The target was the 50S ribosomal protein L6 from Candidatus Mesenet.

Target sequence: MSRVNLVPIIIPDSIELKCYDNKLLFQNSTWKREFVLNSSILYKCDGNKLLLSIDKNNFDKKNNALLGTYVSNINNFIHGVTKGFSLCLEINGIGYKAECNGKYLILSLGFSHDLIYRISENIKCECIKQDIVITGVDKQKIHMTASDLCKIRKFNPYKGKGIVLKGKTMLRKETSKKK

Starting nanobody, numbered sequentially along the chain: EVQLQASGGGLVQAGGSLRLSCAASGRTFSDLNMAWFRQAPGKEREFVTAINWSGVIESYTDSVKGRFTISRDNAKNTVYLEMNSLKPEDTAVYYCATLPDEFFYGSDLLEGVDYWGQGTQVTVSS

Modelled complex:
């Protein structure tokens, strides 16, 4: 079999990989994740390596870009399930707080009523003091969750209030009004 | 323009359950934040619960937390209110309504209502 752009992916010992048809199943005792490959992408499992390639007869720039996308997505997934992806949000404001019960975030953000945010199935949130820690295996989903939460009470640099990604430069602007 | 049709009210004994429905027409339902308000005899209309357009964010007045659940079905253009463990204090005319984003996340929920449905009577007997 003639193969072009053979790209190795290292599979940690903690992850079981099953390859069948056009599907790659990654699993352990607590989770399963399946990737469905486009027909232009070939695979081979060689020990602790997953080798992805393009059939020489199907090689072009589009398929090469697609191969790179699969490799990146699989590597990001392996990173997520071994080391984890994590984001931390900071809640700024007197009387603002968050509480998590596993399924929901209960947000007290100075509105008339508390807001209840439904946490996605694959995401874990923890509320520690003024922080919301979002963890998960899917980098995109934790970033989407963080974005959703920040939009509920956008950070106001003039008042120093809102929900902001922790670790970003926080610009607080003084109002020019007499006090 | 939006037209809202609420239904499902009735008479129920304390501790019982009811499910209210509110069907929307005239605009894309999936763009609408939806809310339930209620008005007891001799009292002002008050906020009960709301759900945002995507269904991910909910809010409840304190007196109904844990007993009432709001939900939406965008395929049927309908919002629902599941009312459990009903009390005589829940007796009121229930109204569905729409809220713009700036009022959904604000403090002036009643004043921010865009469109009102006709009410449905809920009566809870002891």
């Amino acid at each position: 079999m003639s193969r072009v752009n053979l790209v190795p992916i290292i599979i940690p010992d903690s992850i079981e990989l099953k390859c069948y048809d056009n599907k790659l199943l990654f699993q352990n005792s607590t989770w399963k994740r399946e990737f469905v490959l486009n027909s232009s992408i070939l695979y081979k499992c060689d020990g602790n390596k997953l080798l992805l390639s393009i059939d020489k007869n199907n090689f072009d720039k589009k398929n090469n870009a697609l191969l790179g996308t699969y490799v990146s997505n699989i590597n990001n997934f392996i990173h997520g399930v071994t080391k984890g992806f994590s984001l931390c949000l900071e809640i700024n404001g007197i009387g603002y707080k968050a509480e998590c019960n596993g399924k929901y975030l209960i947000l007290s953000l100075g509105f008339s009523h508390d807001l209840i945010y439904r946490i996605s199935e694959n995401i874990k949130c923890e509320c520690i003091k003024q922080d919301i820690v979002i963890t998960g295996v899917d980098k995109q989903k934790i970033h989407m969750t963080a974005s959703d939460l920040c939009k509920i009470r956008k950070f106001n640099p003039y008042k120093g209030k809102g929900i902001v990604l922790k670790g970003k430069t926080m610009l607080r602007k003084e109002t020019s009004k007499k006090k | 323009e939006v037209q809202l049709q609420a239904s499902g009210g009735g008479l129920v004994q304390a501790g019982g359950s009811l499910r209210l429905s509110c069907a929307a027409s005239g605009r894309t339902f999936s763009d609408l934040n939806m809310a339930w308000f209620r008005q007891a005899p001799g009292k002002e209309r008050e906020f009960v619960t709301a759900i945002n357009w995507s269904g991910v964010i909910e809010s409840y007045t304190d007196s109904v937390k844990g007993r009432f659940t709001i939900s939406r079905d965008n395929a049927k253009n309908t919002v629902y209110l599941e009312m459990n463990s009903l009390k005589p204090e829940d007796t009121a005319v229930y109204y569905c309504a729409t809220l713009p984003d700036e009022f959904f996340y604000g403090s002036d929920l009643l004043e921010g209502v865009d469109y009102w449905g006709q009410g449905t009577q809920v009566t809870v007997s002891s």

The structures and effects described here all came from computer prediction, not measurement, and real binding may differ.

The first design changed the binder's glutamate 58 to lysine. In CDR2 of the starting nanobody, our initial working design, Glu58 made a salt bridge with the target's Arg118 and a backbone-to-backbone hydrogen bond with its Ile116. Set beside the working design, the variant came out far worse in predicted binding. It could not be placed reliably on the target, so there were no new contacts to inspect. The likely problem was that a positive charge now faced the positive Arg118, turning attraction into repulsion. Glu58 stayed.

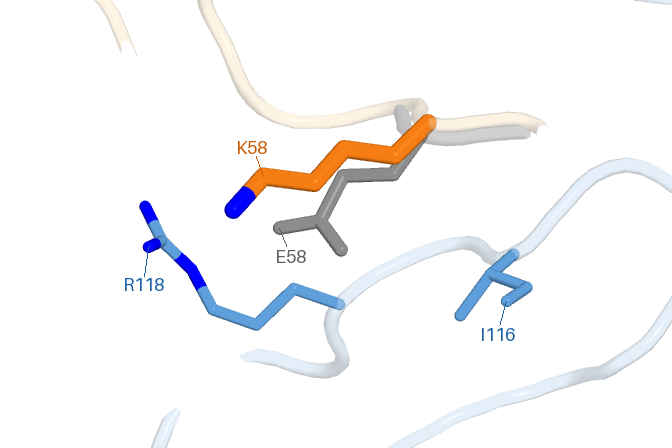
Glutamate 58 to lysine near the target's Ile116 and Arg118, with the old side chain in gray, the new one in orange and target residues in blue. Only one of the repeated predictions is pictured each time, with dashes for its possible hydrogen bonds; some don't hold up in repeat predictions, and the text doesn't count them.

Next we moved to CDR3 and changed glycine 106 to phenylalanine. The glycine only grazed the target's Phe111 and Ser112. Carrying this mutation, the modelled complex appeared about as stable as the working design. The new ring merely brushed Ser112, but its neighbors rearranged. The binder's Phe104 came to rest on the target's Phe111 and Leu115, while the binder's Tyr105 lost the target's Leu115 and Ile152. The binder's Ser59 also gained a hydrogen bond to the backbone of the target's Asp114. Gains and losses may simply have cancelled, and the mutation was not kept.

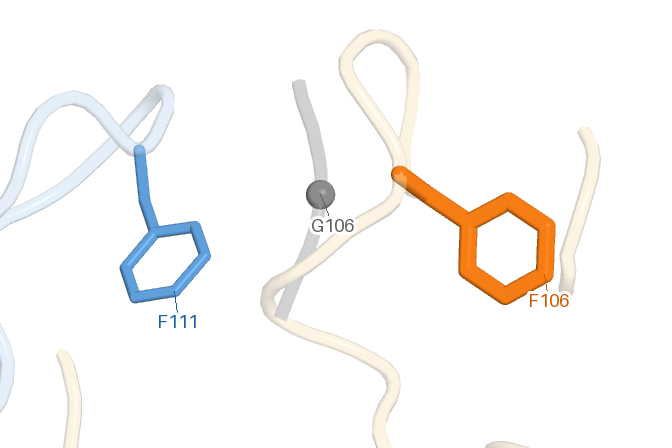
Glycine 106 to phenylalanine, shown with the target's Phe111.

Back in CDR2, we changed serine 59 to tryptophan. This serine lay in light contact with the target's His113, Asp114 and Leu115. Following the mutation, the target was predicted to be bound far less well than by the working design. No trustworthy arrangement of the complex emerged. A large indole ring may not have fitted between the binder and this stretch of the target, a reminder that light contact need not mean spare room. We retained the serine.

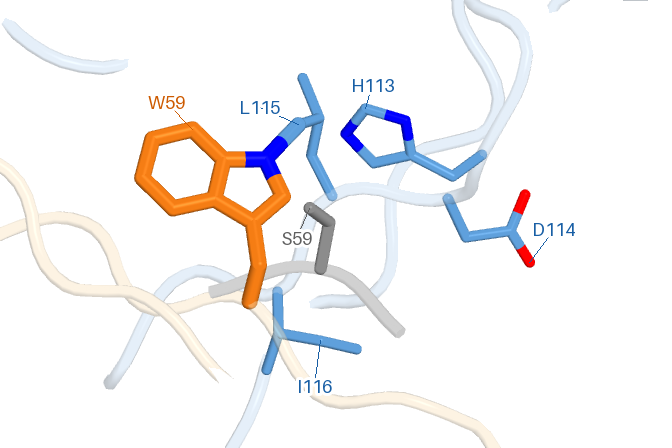
Serine 59 to tryptophan beside the target's His113, Asp114, Leu115 and Ile116.

We then changed serine 107, in CDR3, to leucine. Ser107 used its backbone to hydrogen-bond with the target's Ser112. For the leucine variant, the interface was expected to bind much as before. The backbone bond survived, and the binder's Gly106 added another to Ser112, but the leucine side chain found nothing to pack against. The interaction here seemed to belong to the main chain, which either residue could supply. The working design remained as it was.

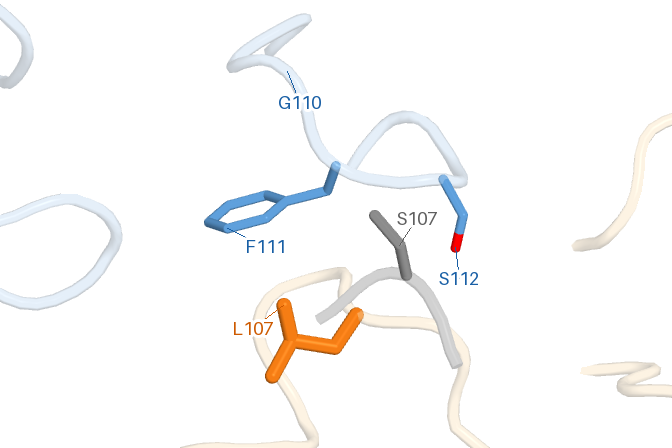
Serine 107 to leucine near the target's Gly110, Phe111 and Ser112.

At the same position, with its backbone bond to the target's Ser112, we changed serine 107 to threonine. Against the working design, this variant won on predicted affinity. It made the same hydrogen bond and nothing new, so the contacts did not explain the gain. Threonine branches close to the backbone, which limits the shapes a loop can take and might have steadied CDR3. This became the working design.

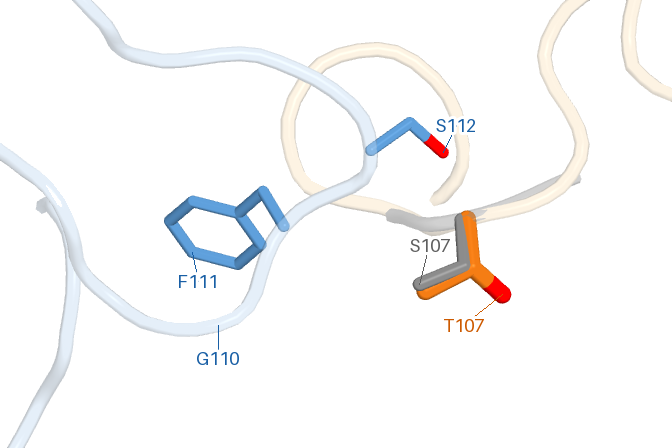
Serine 107 to threonine near the target's Gly110, Phe111 and Ser112.

On that background we changed glycine 106 to aspartate. The glycine still had only a glancing contact with the target's Phe111 and Ser112. The comparison with the working design came out in favor of the aspartate for predicted binding. Yet Asp106 did little more than brush Ser112, and again the contacts offered no explanation. Its charge may have influenced the loop's shape or the wider electrostatics, though that was conjecture. We carried Asp106 forward alongside Thr107.

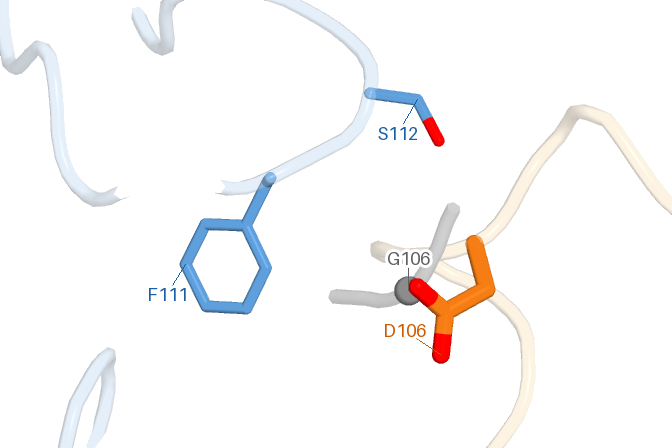
Glycine 106 to aspartate beside the target's Phe111 and Ser112.

The next design changed serine 59 to glycine, at the CDR2 position that lightly touched the target's His113, Asp114 and Leu115. With this mutation, the computed complex looked far less stable than the working design. As with tryptophan, the binder found no dependable position on the target. Crowding could not be the whole story, since glycine has no side chain. Perhaps serine was both small enough to fit and able to hold the local backbone in shape, whereas glycine let it loosen. Ser59 was kept.

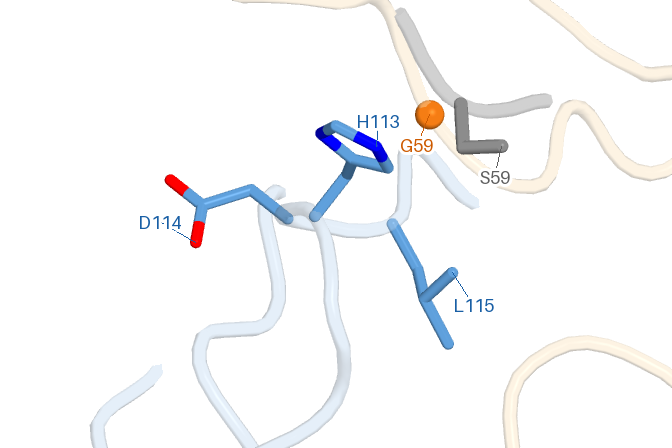
Serine 59 to glycine, with the variant laid onto the earlier design's pose beside the target's His113, Asp114 and Leu115.

In CDR3, we changed tyrosine 105 to histidine. The tyrosine lay against a hydrophobic patch formed by the target's Phe111, Leu115 and Ile152. After this mutation, the target was expected to be held less well than by the working design. His105 kept the contact with Phe111 but lost the other two. Its smaller, more polar ring probably could not cover the patch, and so the tyrosine remained.

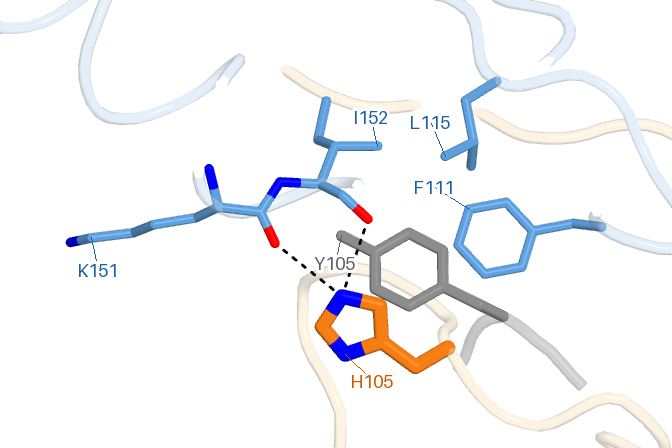
Tyrosine 105 to histidine with the target's Phe111, Leu115, Lys151 and Ile152.

Then we changed aspartate 106 to serine. The aspartate had only its faint contact with the target's Ser112. For the serine variant, the modelled interface bound far worse. Ser106 grazed the target's Phe111 and Ser112, and the binder's Thr107 even gained packing against Phe111, so lost contacts could not account for the drop. Together with the glycine and phenylalanine results, this suggested that something particular to aspartate, possibly its charge, mattered here. Asp106 stayed in the working design.

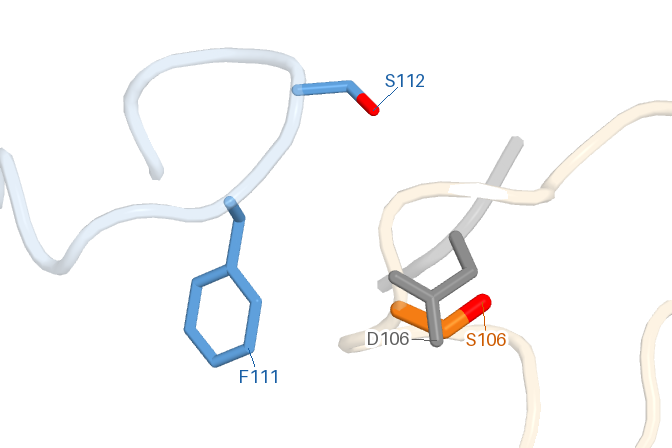
Aspartate 106 to serine beside the target's Phe111 and Ser112.

Returning to CDR2, we changed valine 56 to glycine. Val56 rested its side chain on the target's Tyr117 and formed a backbone-to-backbone hydrogen bond with the target's Arg118. Against the working design, the variant lost heavily on predicted affinity. Gly56 preserved the hydrogen bond, but the packing on Tyr117 was gone. The backbone bond was apparently not enough alone. Valine offers a hydrophobic surface and favors the extended shape suited to pairing with a strand, and glycine probably gave up both advantages. We kept the valine.

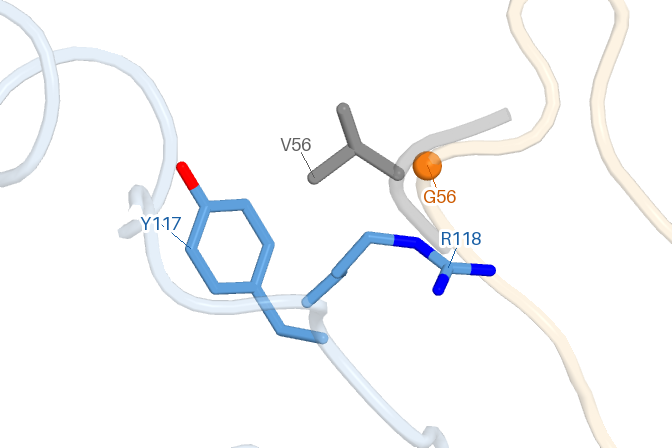
Valine 56 to glycine beside the target's Tyr117 and Arg118.

One residue along, we changed isoleucine 57 to methionine. In the working design, Ile57 nestled against the target's Leu115, Tyr117 and Ile152. Here the predicted binding came out worse than that of the working design. Met57 still reached Tyr117 and Ile152 but no longer packed against Leu115. Both side chains are hydrophobic, so shape was the likely difference, with the compact, branched isoleucine filling this site better than a long, flexible chain. The mutation was set aside.

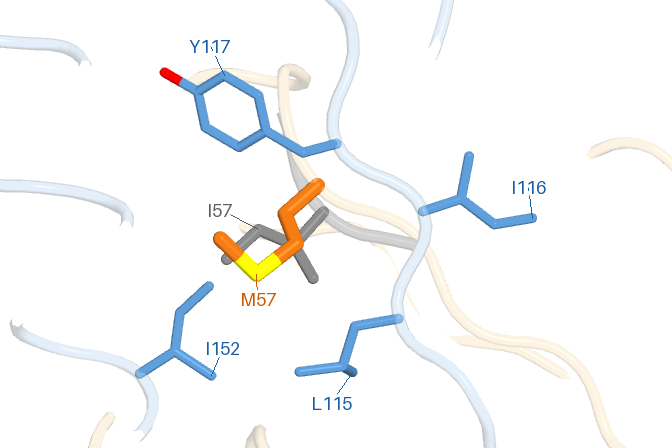
Isoleucine 57 to methionine among the target's Leu115, Ile116, Tyr117 and Ile152.

We next changed threonine 107 to valine. By this stage, with Asp106 beside it, the threonine only skimmed the target's Ser112 and His113. Carrying the valine, the predicted complex appeared about as stable as the working design. Val107 just touched His113. Valine has nearly the shape of threonine, with a methyl in place of the hydroxyl, so the tie suggested that the hydroxyl contributed little and that branching might matter more. Thr107 remained.

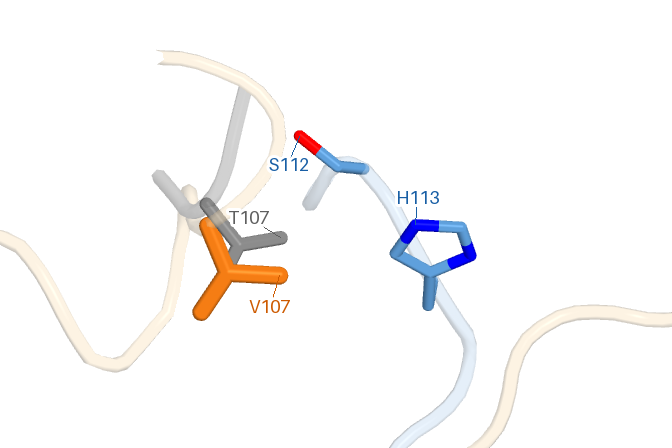
Threonine 107 to valine near the target's Ser112 and His113.

The next design combined two mutations, glutamate 58 to methionine and threonine 107 to proline. Glu58 had its salt bridge to the target's Arg118 and its backbone bond to Ile116, while Thr107 lightly touched the target's Ser112 and His113. Following these mutations, the target was predicted to be bound better than by the working design. Met58 gave up the salt bridge, kept the backbone bond, and packed against the target's Tyr104 and Ile116. Pro107 settled against the target's His113, as did the binder's Asp108, while the binder's Gly55 lost a backbone hydrogen bond to Arg118.

Hydrophobic packing may have compensated for the salt bridge, and proline may have stiffened CDR3, but neither mutation was tested alone, so neither could take the credit. The salt bridge was evidently dispensable in this setting, which fitted the idea that lysine had suffered from its positive charge. Both mutations entered the working design.

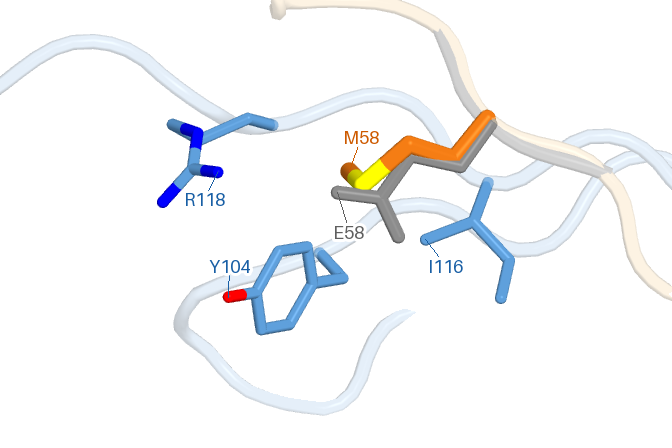
Glutamate 58 to methionine with the target's Tyr104, Ile116 and Arg118.

We then changed tyrosine 105 to glutamine together with aspartate 108 to leucine, both in CDR3. Tyr105 covered the target's Phe111, Leu115 and Ile152, and Asp108 both hydrogen-bonded to and packed against the target's His113. For this double variant, the interface was computed to bind worse. Gln105 held on to Phe111 alone. Leu108 lay against Ser112 and His113 without the hydrogen bond, and the binder's Ile57 lost its contact with Leu115. Poorer coverage of the hydrophobic patch would echo the histidine result, although the missing hydrogen bond could also have contributed. Neither mutation was kept.

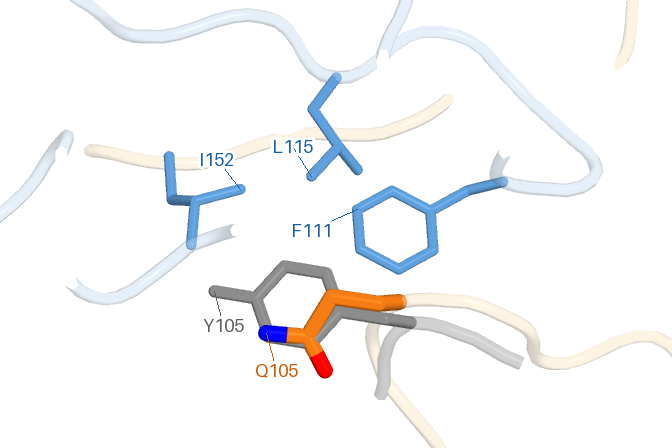
Tyrosine 105 to glutamine with the target's Phe111, Leu115 and Ile152.

Another design changed tyrosine 105 to serine and aspartate 108 to tyrosine. Again, the original residues contacted the target's hydrophobic patch and its His113, respectively. Against the working design, this variant lost on expected affinity. Ser105 hardly reached Phe111, and Tyr108 leaned on the target's Ser112 instead of His113. The binder's Ile57 again lost Leu115, while its Ser59 gained a hydrogen bond to the backbone of the target's Asp114. A ring at 108 seemingly could not replace the one at 105, though the two effects could not be separated. The working design stood.

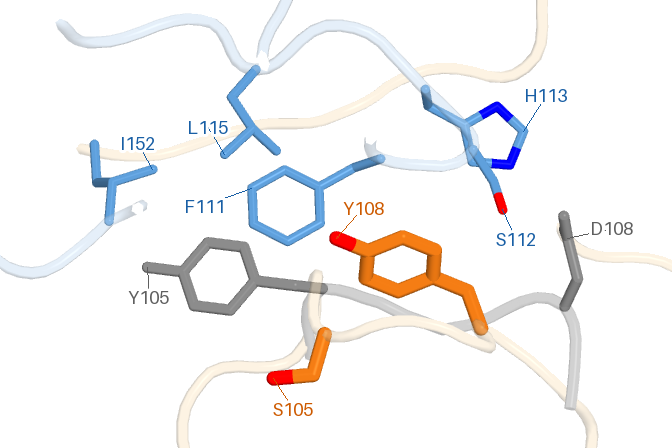
Tyrosine 105 to serine and aspartate 108 to tyrosine with the target's Phe111, Ser112, His113, Leu115 and Ile152.

We also paired serine 59 to arginine with aspartate 108 to threonine. Ser59 sat lightly against the target's His113, Asp114 and Leu115, while Asp108 engaged His113 through packing and a hydrogen bond. In predicted binding, this pair came out far worse than the working design. Arg59 hydrogen-bonded to the target's Ser112 and packed against His113 and Leu115, but Thr108 had no consistent contact with the target, and the binder's Pro107 lost His113. The bulky arginine may have displaced CDR3, or losing the aspartate may have released it. We kept neither mutation.

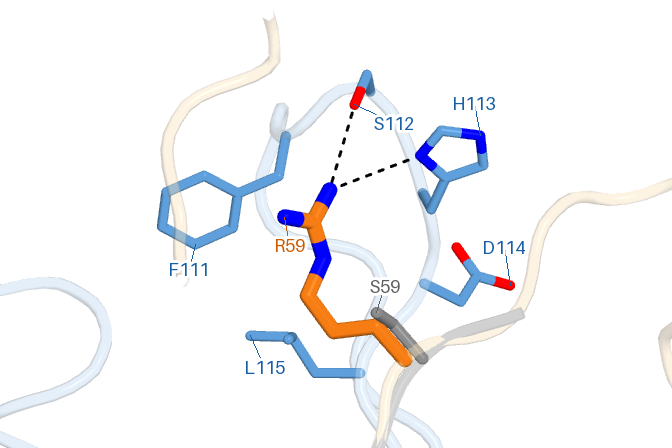
Serine 59 to arginine with the target's Phe111, Ser112, His113, Asp114 and Leu115.

The best design overall therefore carried glutamate 58 to methionine, glycine 106 to aspartate and serine 107 to proline, the last by way of threonine. It was predicted to bind far better than the starting nanobody, with a confidently modelled interface.

Final sequence: EVQLQASGGGLVQAGGSLRLSCAASGRTFSDLNMAWFRQAPGKEREFVTAINWSGVIMSYTDSVKGRFTISRDNAKNTVYLEMNSLKPEDTAVYYCATLPDEFFYDPDLLEGVDYWGQGTQVTVSS

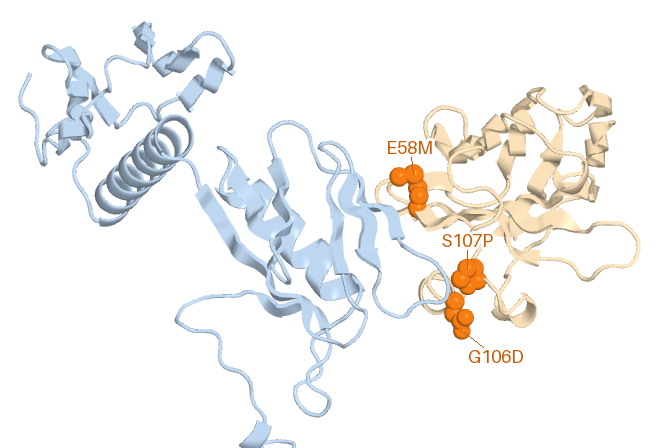
The whole final complex, with the target in pale blue, the binder in pale orange and the side chains that differ from the start as orange spheres.

So what did this target want from a binder? Along its strand from Leu115 to Arg118, the predictions favored a CDR2 that combined backbone hydrogen bonds, from positions 56 and 58, with well-fitted hydrophobic side chains. That meant valine at 56 against the target's Tyr117, isoleucine at 57 against its Leu115, Tyr117 and Ile152, and, in partnership with Pro107, methionine at 58 against its Tyr104 and Ile116. In CDR3, they favored tyrosine at 105 to span the target's hydrophobic patch, aspartate at 106 despite its minimal contact, and proline and aspartate at 107 and 108 against the target's His113. The framework's Phe47, Tyr60 and Lys65 met the target's His113, Ile116 and Asp114, respectively, but were never varied.

The predictions argued against a positive charge at binder position 58, glycine at 56, methionine at 57, serine at 106, and smaller polar residues at 105. They also favored leaving Ser59 alone, since every design that replaced it fared far worse, even though it scarcely touched the target.